The target was a bacterial SCP2 domain-containing protein.

Target sequence: MGFMYPSAEWMKELKRICNEDGEFKNSVGKFKGSFVFQVLPEPGKLEKPAFLKFAIADGSATDAGAAETLDELGDVDYVLEGNYTIWKEVISGKREPLRSIMTRKLKVTKGKQLTLLKNTKMAMRMISNSVKVSSVFADE

Starting minibinder sequence: DERAAEKMRRVLEMYIRLAAAAVRRAARGGYTDEDREDLRELLANADDVLRTAREQLGEEERGEMEELFREMRELVREYL

Predicted structure:
């Protein structure tokens, strides 16, 4: 069984994997923050935008979900925006997340980019765990 | 503090390494319009990061970072 990306179920599986991963806990350290990963549509691949929520505090993932609008997810600290293809490549381990931020393939539209760039271990561990999700993509 | 400055130096050095890699690709004749756009976005983003970093660094560290950024701009200028 797989989890459709992007979806709330996909994010909840990522949360489960992260919370079972001691290395994720170490990589988070004292970081505390809530994210929305905004997935822009691409015709023929993703027809509607998706807003994926992931919150981190106290060494663990504390919230995960999805919505079709940002307003539905409340107040969050960071928003990272990218199109479906870029996000699919990032969560599949085929595109480096920090490089994507630095070249603006992923745009930080809310929150301080420098703070995210200084947390390279956390970003890399989140991606390592996202690769472990049994993902299903509608365009495949 | 020193840990904050060290992390910031590492962030700026990541930009320099990416710019250097793009220059090496250009020298080898595989440089595309997408590569050029990525380099322009990298430089614009690095400018924003350096501006924020200046607010958080002491005078000596600021001077070092500004010199690294200047060197990065010179490295890439003819490939933009």
């Amino acid at each position: 069984m797989g989890f459709m990306y992007p979806s709330a179920e996909w994010m909840k599986e990522l949360k489960r994997i992260c919370n079972e991963d001691g290395e994720f806990k170490n990589s988070v350290g004292k970081f505390k923050g809530s994210f929305v990963f905004q997935v822009l549509p691409e015709p023929g691949k993703l027809e509607k935008p998706a807003f994926l929520k992931f919150a981190i505090a106290d060494g663990s993932a504390t919230d995960a979900g999805a919505a079709e609008t940002l307003d539905e997810l409340g107040d969050v600290d960071y928003v990272l925006e990218g199109n479906y293809t870029i996000w699919k490549e990032v969560i599949s381990g085929k595109r480096e997340p920090l490089r994507s931020i630095m070249t603006r393939k992923l745009k930080v539209t809310k929150g301080k980019q420098l703070t995210l760039l200084k947390n390279t271990k956390m970003a890399m561990r989140m991606i390592s765990n996202s690769v472990k999700v049994s993902s299903v993509f509608a365009d495949e | 503090d020193e840990r904050a400055a060290e992390k910031m130096r590492r962030v700026l050095e990541m930009y320099i390494r990416l710019a250097a890699a793009a220059v090496r690709r250009a020298a080898r004749g595989g440089y595309t319009d997408e590569d050029r756009e990525d380099l322009r976005e990298l430089l614009a983003n690095a400018d924003d990061v350096l501006r924020t970093a200046r607010e958080q660094l002491g005078e000596e560290e600021r001077g070092e970072m500004e010199e690294l950024f200047r060197e990065m701009r010179e490295l890439v200028r003819e490939y933009l």

All structures and all verdicts on binding were computed from models of the complex, not measured.

The binder mutation p.Leu18Asp was predicted to be very harmful relative to the starting design, which served as the first template. In the binder's first helix, Leu18 had rested against target Arg99 and Met102, whereas the variant could not be placed reliably. Although aspartate might pair with an arginine, it probably could not replace the nonpolar surface that leucine offered the methionine.

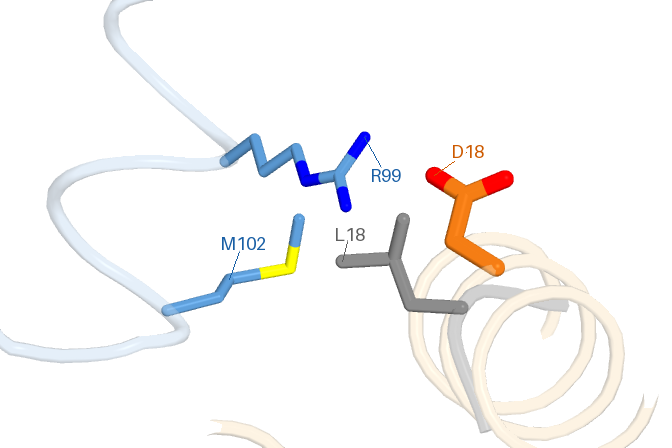
The p.Leu18Asp variant laid onto the template's pose, with the old side chain in gray, the new one in orange and target Arg99 and Met102 in blue. Each close-up shows one of several predicted models, with close polar atoms joined by dashes; the text counts only contacts that most of the models share.

Together, p.Leu42Asp and p.Ala44Val were also predicted to do great harm. On the second helix, Leu42 had lain against target Met102 and Ala44 had only grazed target Arg104. No dependable binding arrangement emerged. A charge beside the methionine was the likelier cause, although the mutations were not separated.

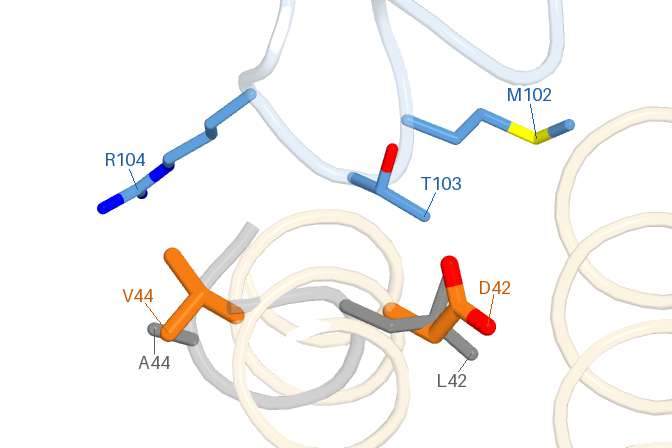
Mutations p.Leu42Asp and p.Ala44Val laid onto the template's pose, near target Met102, Thr103 and Arg104.

The prediction for p.Met14Trp with p.Ala44Gln was severe harm. The contacts of first-helix Met14 with target Met102, and of Ala44 with the edge of target Arg104, gave way to an uncertain complex. A rigid indole may not have fitted where a flexible methionine had, but the glutamine could also have contributed.

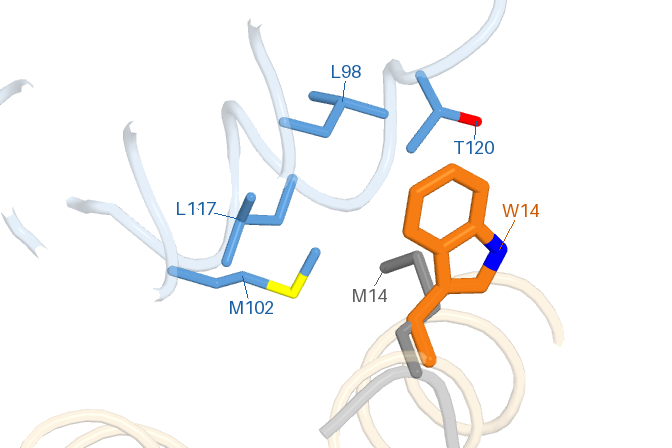
Mutation p.Met14Trp among target Leu98, Met102, Leu117 and Thr120.

Combining p.Leu18Phe with p.Arg25Tyr was predicted to be highly harmful. The tyrosine removed a first-helix positive charge that had sat near target Arg99, and the phenylalanine kept position 18 hydrophobic, yet the binder found no convincing position. Leucine's size and shape may therefore have mattered beside target Arg99 and Met102, unless the tyrosine was responsible.

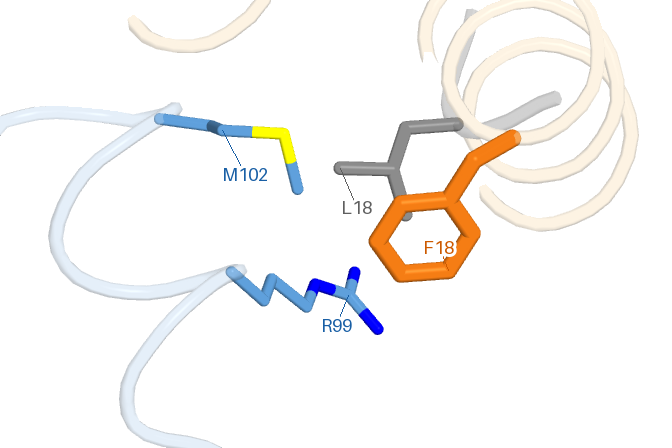
Mutation p.Leu18Phe laid onto the template's pose, beside target Arg99 and Met102.

On its own, p.Asn45Thr was predicted to be harmful. From the second helix, Asn45 had hydrogen-bonded to the backbone of target Ile101 and Met102 and to target Gln113, while leaning on Arg104. The variant's placement was unreliable, suggesting that a short, branched hydroxyl side chain could not reproduce the reach and bonding pattern of the amide.

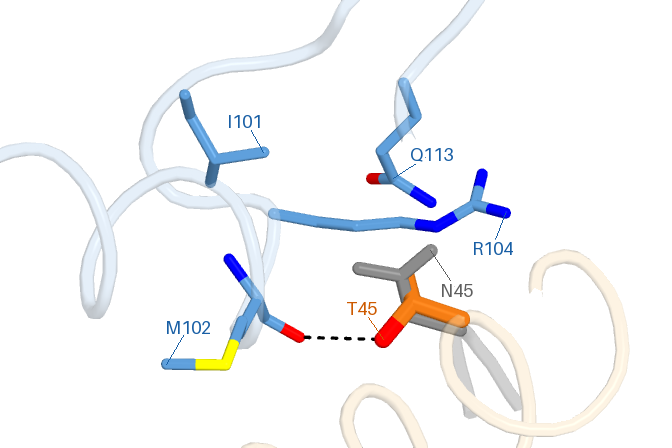
Mutation p.Asn45Thr with target Ile101, Met102, Arg104 and Gln113.

The pair p.Met8Val and p.Leu68Ile was predicted to be helpful, and the variant became the template. In the first helix, Met8 had pressed against target Leu114, while the smaller valine merely brushed Leu114 and Lys118. Position 68, in the third helix, had no consistent target contact with either side chain. The contacts did not explain the gain, and neither mutation could be credited alone.

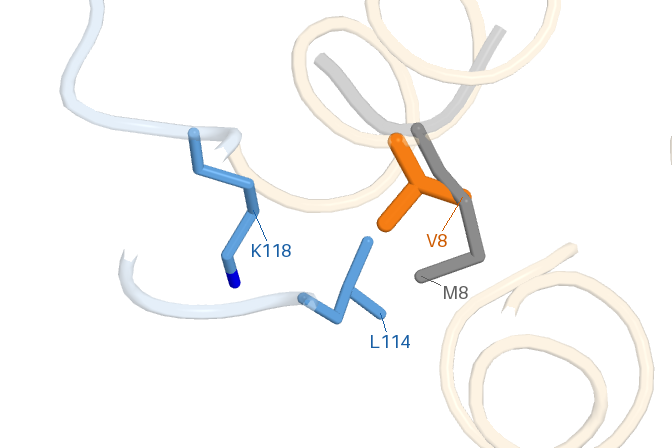
Mutation p.Met8Val near target Leu114 and Lys118.

Against this template, p.Lys7Phe was predicted to be strongly harmful. First-helix Lys7 had lain along target Lys118 despite their shared charge, and with phenylalanine the model no longer settled on a complex. A long, flexible side chain with a polar tip may have suited this spot better than a purely hydrophobic one.

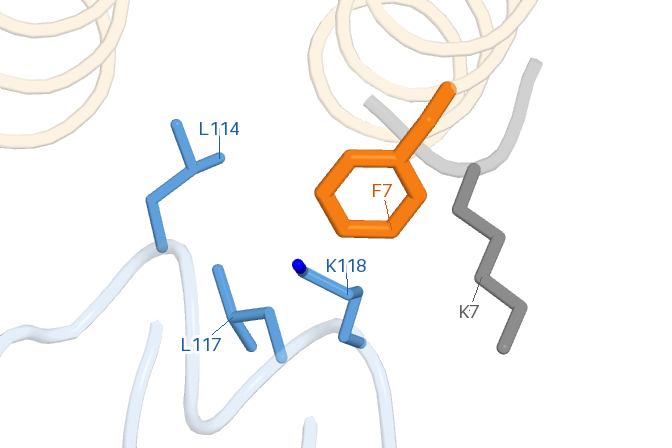
Mutation p.Lys7Phe near target Leu114, Leu117 and Lys118.

Great harm was predicted for p.Leu18Tyr with p.Asp38Gln. Leu18 had covered target Arg99 and Met102, and second-helix Asp38 had formed a salt bridge with target Lys105. The variant yielded no trustworthy arrangement. Either the bulky ring or the loss of the negative charge could have accounted for this.

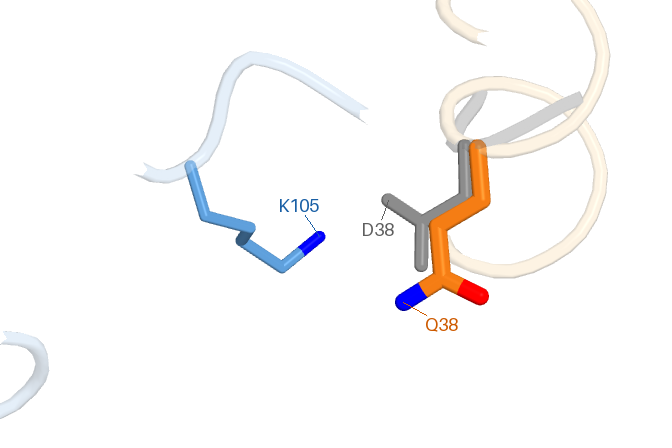
Mutation p.Asp38Gln laid onto the template's pose, beside target Lys105.

A variant carrying p.Val11Leu and p.Leu18Arg was likewise predicted to be very harmful. First-helix Val11 had nestled among target Leu114, Leu117 and Lys118, and Leu18 against Arg99 and Met102, but the new complex was poorly defined. Leucine might have crowded the first site, while arginine would have brought a like charge toward target Arg99.

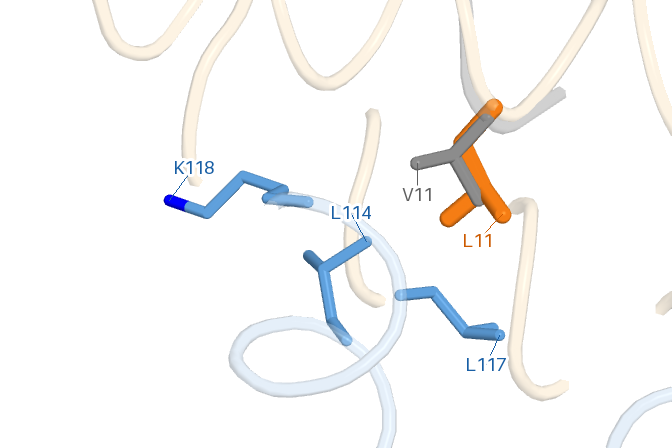
Mutation p.Val11Leu laid onto the template's pose, among target Leu114, Leu117 and Lys118.

The single mutation p.Tyr15Phe was predicted to be helpful and was carried forward. Both rings, projecting from the first helix, lay against target Met102 and Leu117. Since the partners were unchanged, the benefit plausibly came from removing a hydroxyl group that was costly to bury among nonpolar side chains.

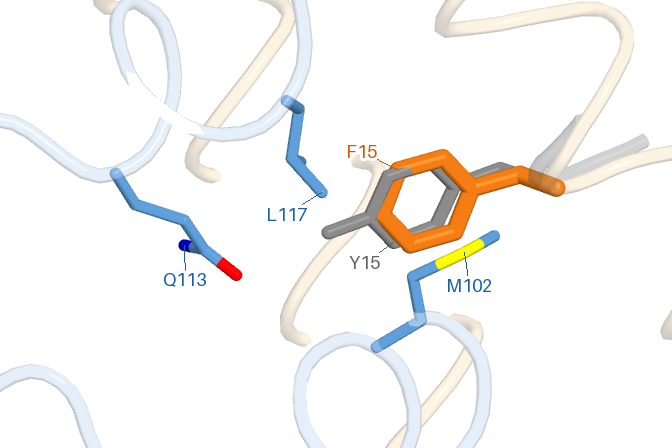
Mutation p.Tyr15Phe with target Met102, Gln113 and Leu117.

Introducing p.Ala22Val and p.Ala53Tyr was predicted to be helpful, and both joined the template. On the first helix, Val22 just reached target Arg99, where alanine had made no regular contact. On the second, Tyr53 turned a glancing contact with target Leu114 into a substantial one. Elsewhere, binder Glu34 gained a salt bridge to target Arg95 and settled against Lys105, and binder Lys7 came near the charge of target Lys118. Binder Val11, Phe15 and Asn45 lost their respective contacts with target Lys118, Leu117 and the Ile101 backbone. Fuller coverage of Leu114 may have outweighed these losses, though the tyrosine was not tested alone.

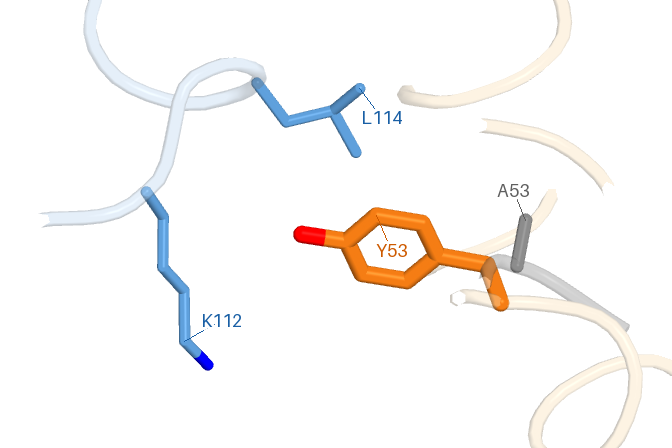
Mutation p.Ala53Tyr near target Lys112 and Leu114, with the old binder laid onto the new pose.

The charge reversal p.Arg10Asp was predicted to be harmless, with no clear benefit, and was not retained. First-helix Arg10 had only skimmed target Lys118, whereas aspartate formed a salt bridge with it. Binder Lys7 meanwhile lost both its contact and its charge proximity with that lysine, so gains and losses may have cancelled.

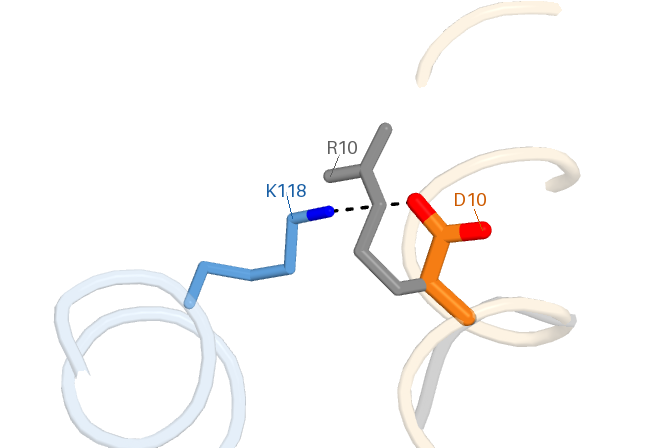
Mutation p.Arg10Asp beside target Lys118.

For p.Arg10Leu with p.Asn45Gln, the prediction was considerable harm. Leu10 made fuller contact with target Lys118 than arginine had, but binder Lys7 parted from Lys118, and binder Val11 from target Leu117. Gln45 kept the hydrogen bond to the target Met102 backbone and the contact with Arg104, yet lost the bond to Gln113. Together with the threonine result, this suggested that asparagine's exact geometry mattered, although the leucine could have shared the blame.

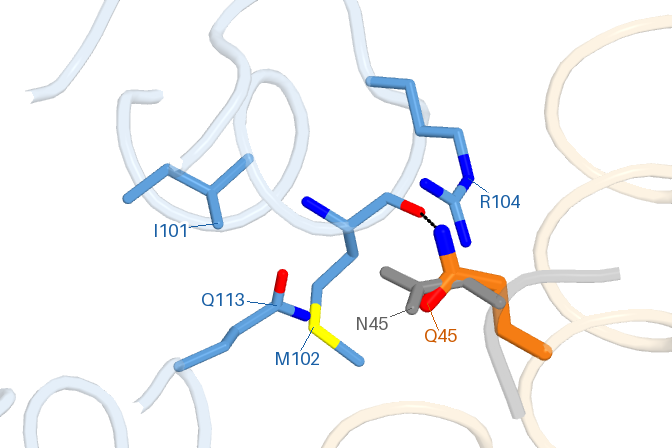
Mutation p.Asn45Gln with target Ile101, Met102, Arg104 and Gln113.

The mutations p.Lys7Leu and p.Val11Glu were jointly predicted to be very harmful. Leu7 kept the lysine's contact with target Leu114 but not that with Lys118. Glu11 stayed against target Leu114 and Leu117 and added a hydrogen bond to Gln113. Although binder Leu18 gained target Leu98, binder Met14 lost Met102, Glu34 lost its salt bridge to Lys105, and Glu41 no longer lay along Arg104. The new hydrogen bond may have been poor compensation for a carboxylate between leucines.

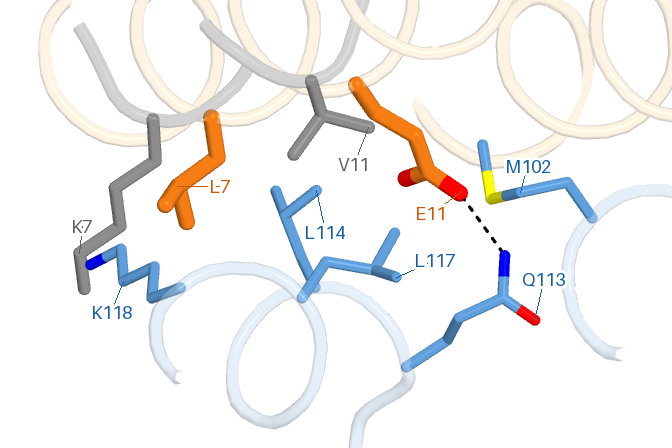
Mutations p.Val11Glu and p.Lys7Leu with target Met102, Gln113, Leu114, Leu117 and Lys118.

Marked harm was predicted when p.Arg10Asn accompanied p.Asp48Glu. Asn10 gave up the light contact with target Lys118, while second-helix Glu48 preserved the aspartate's salt bridge to target Arg104. Binder Glu41, however, no longer rested against that arginine. The longer acid may have displaced it, but such modest changes did not readily explain so large an effect.

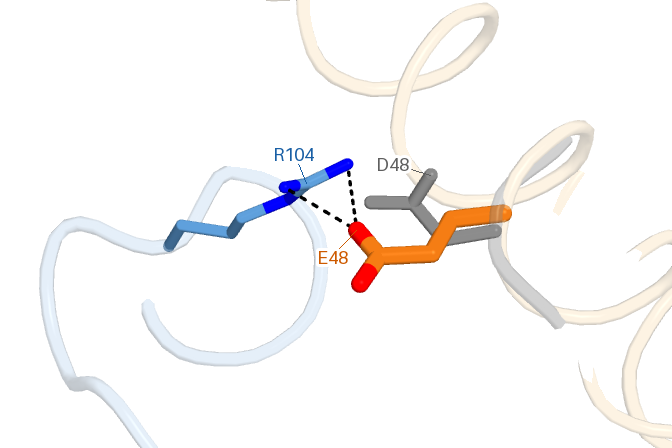
Mutation p.Asp48Glu beside target Arg104.

Pairing p.Glu41Ala with p.Asp48Glu was predicted to be severely harmful too. Second-helix Glu41 had lain against target Thr103 and Arg104 and formed a salt bridge with the latter, whereas alanine reached only Thr103. Glu48 again kept its bridge, but binder Lys7 lost target Lys118 and binder Met14 lost target Met102. Arg104 appeared to favor two acidic partners, though Glu48, common to this variant and the previous one, was also suspect.

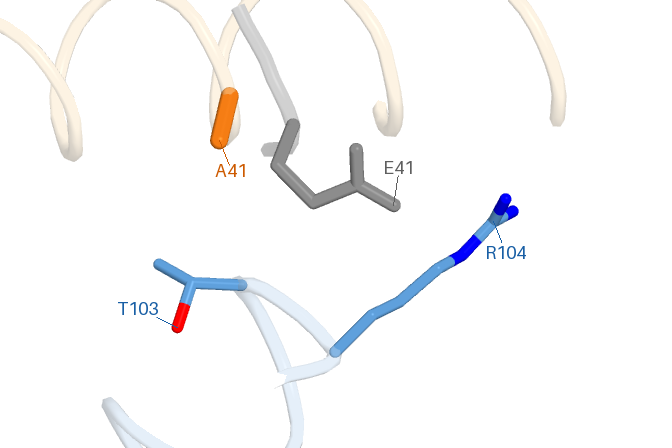
Mutation p.Glu41Ala with target Thr103 and Arg104.

The combination of p.Val11Glu and p.Met14Ile was predicted to be highly harmful. In the template, Val11 had met target Leu114 and Leu117, and Met14 had spanned target Leu98, Met102 and Leu117. The variant could not be positioned with any certainty. A charge in this nonpolar patch, a shorter branched side chain at position 14, or both may have been responsible.

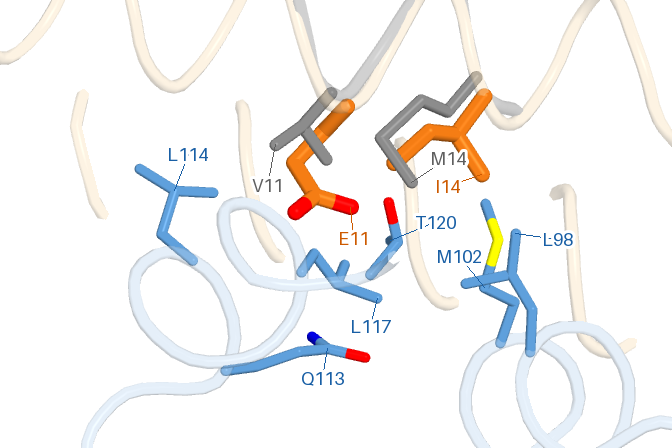
Mutations p.Met14Ile and p.Val11Glu laid onto the template's pose, with target Leu98, Met102, Gln113, Leu114, Leu117 and Thr120.

The best design overall carried p.Met8Val, p.Tyr15Phe, p.Ala22Val, p.Ala53Tyr and p.Leu68Ile. It had a confidently modelled interface and was predicted to bind far better than the starting design.

Final sequence: DERAAEKVRRVLEMFIRLAAAVVRRAARGGYTDEDREDLRELLANADDVLRTYREQLGEEERGEMEEIFREMRELVREYL

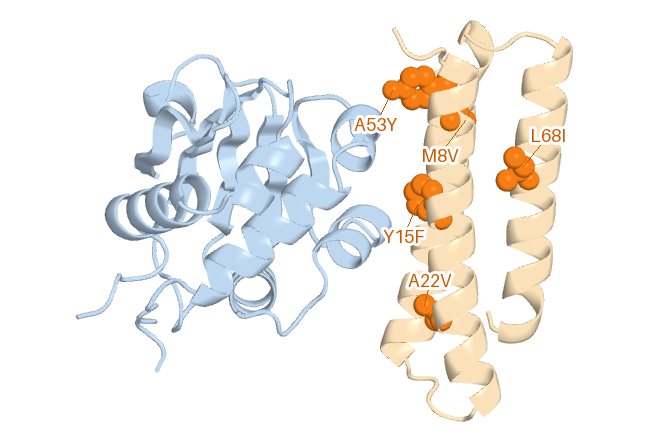
The whole final complex, with the target in pale blue, the binder in pale orange and side chains that differ from the start as orange spheres.

The predictions favored nonpolar, closely fitting side chains over the target's helical patch of Leu98, Met102, Leu114 and Leu117. Binder Val11, Met14, Phe15, Leu18 and Leu42 supplied these, with Tyr53 also covering Leu114. Phenylalanine was preferred to tyrosine at position 15, and no variant that replaced Leu18 did well. Binder Asn45 provided a short amide that bonded to the target Met102 backbone and Gln113, while the long, flexible Lys7 lay along target Leu114 and Lys118.

Around this core, the models favored acids on the binder's second helix facing the target's basic residues: Glu34 for Arg95 and Lys105, Asp35 for Arg99, Asp38 for Arg99 and Lys105, and Glu41 and Asp48 for Arg104. They argued against charges at binder positions 11, 18 and 42, rings at 7, 14 and 18, replacing Asn45, neutralizing Asp38 or Glu41, and lengthening Asp48. Of these cautions, only those against Asp18, Phe7 and Thr45 rested on single mutations, and the others were inferred from pairs.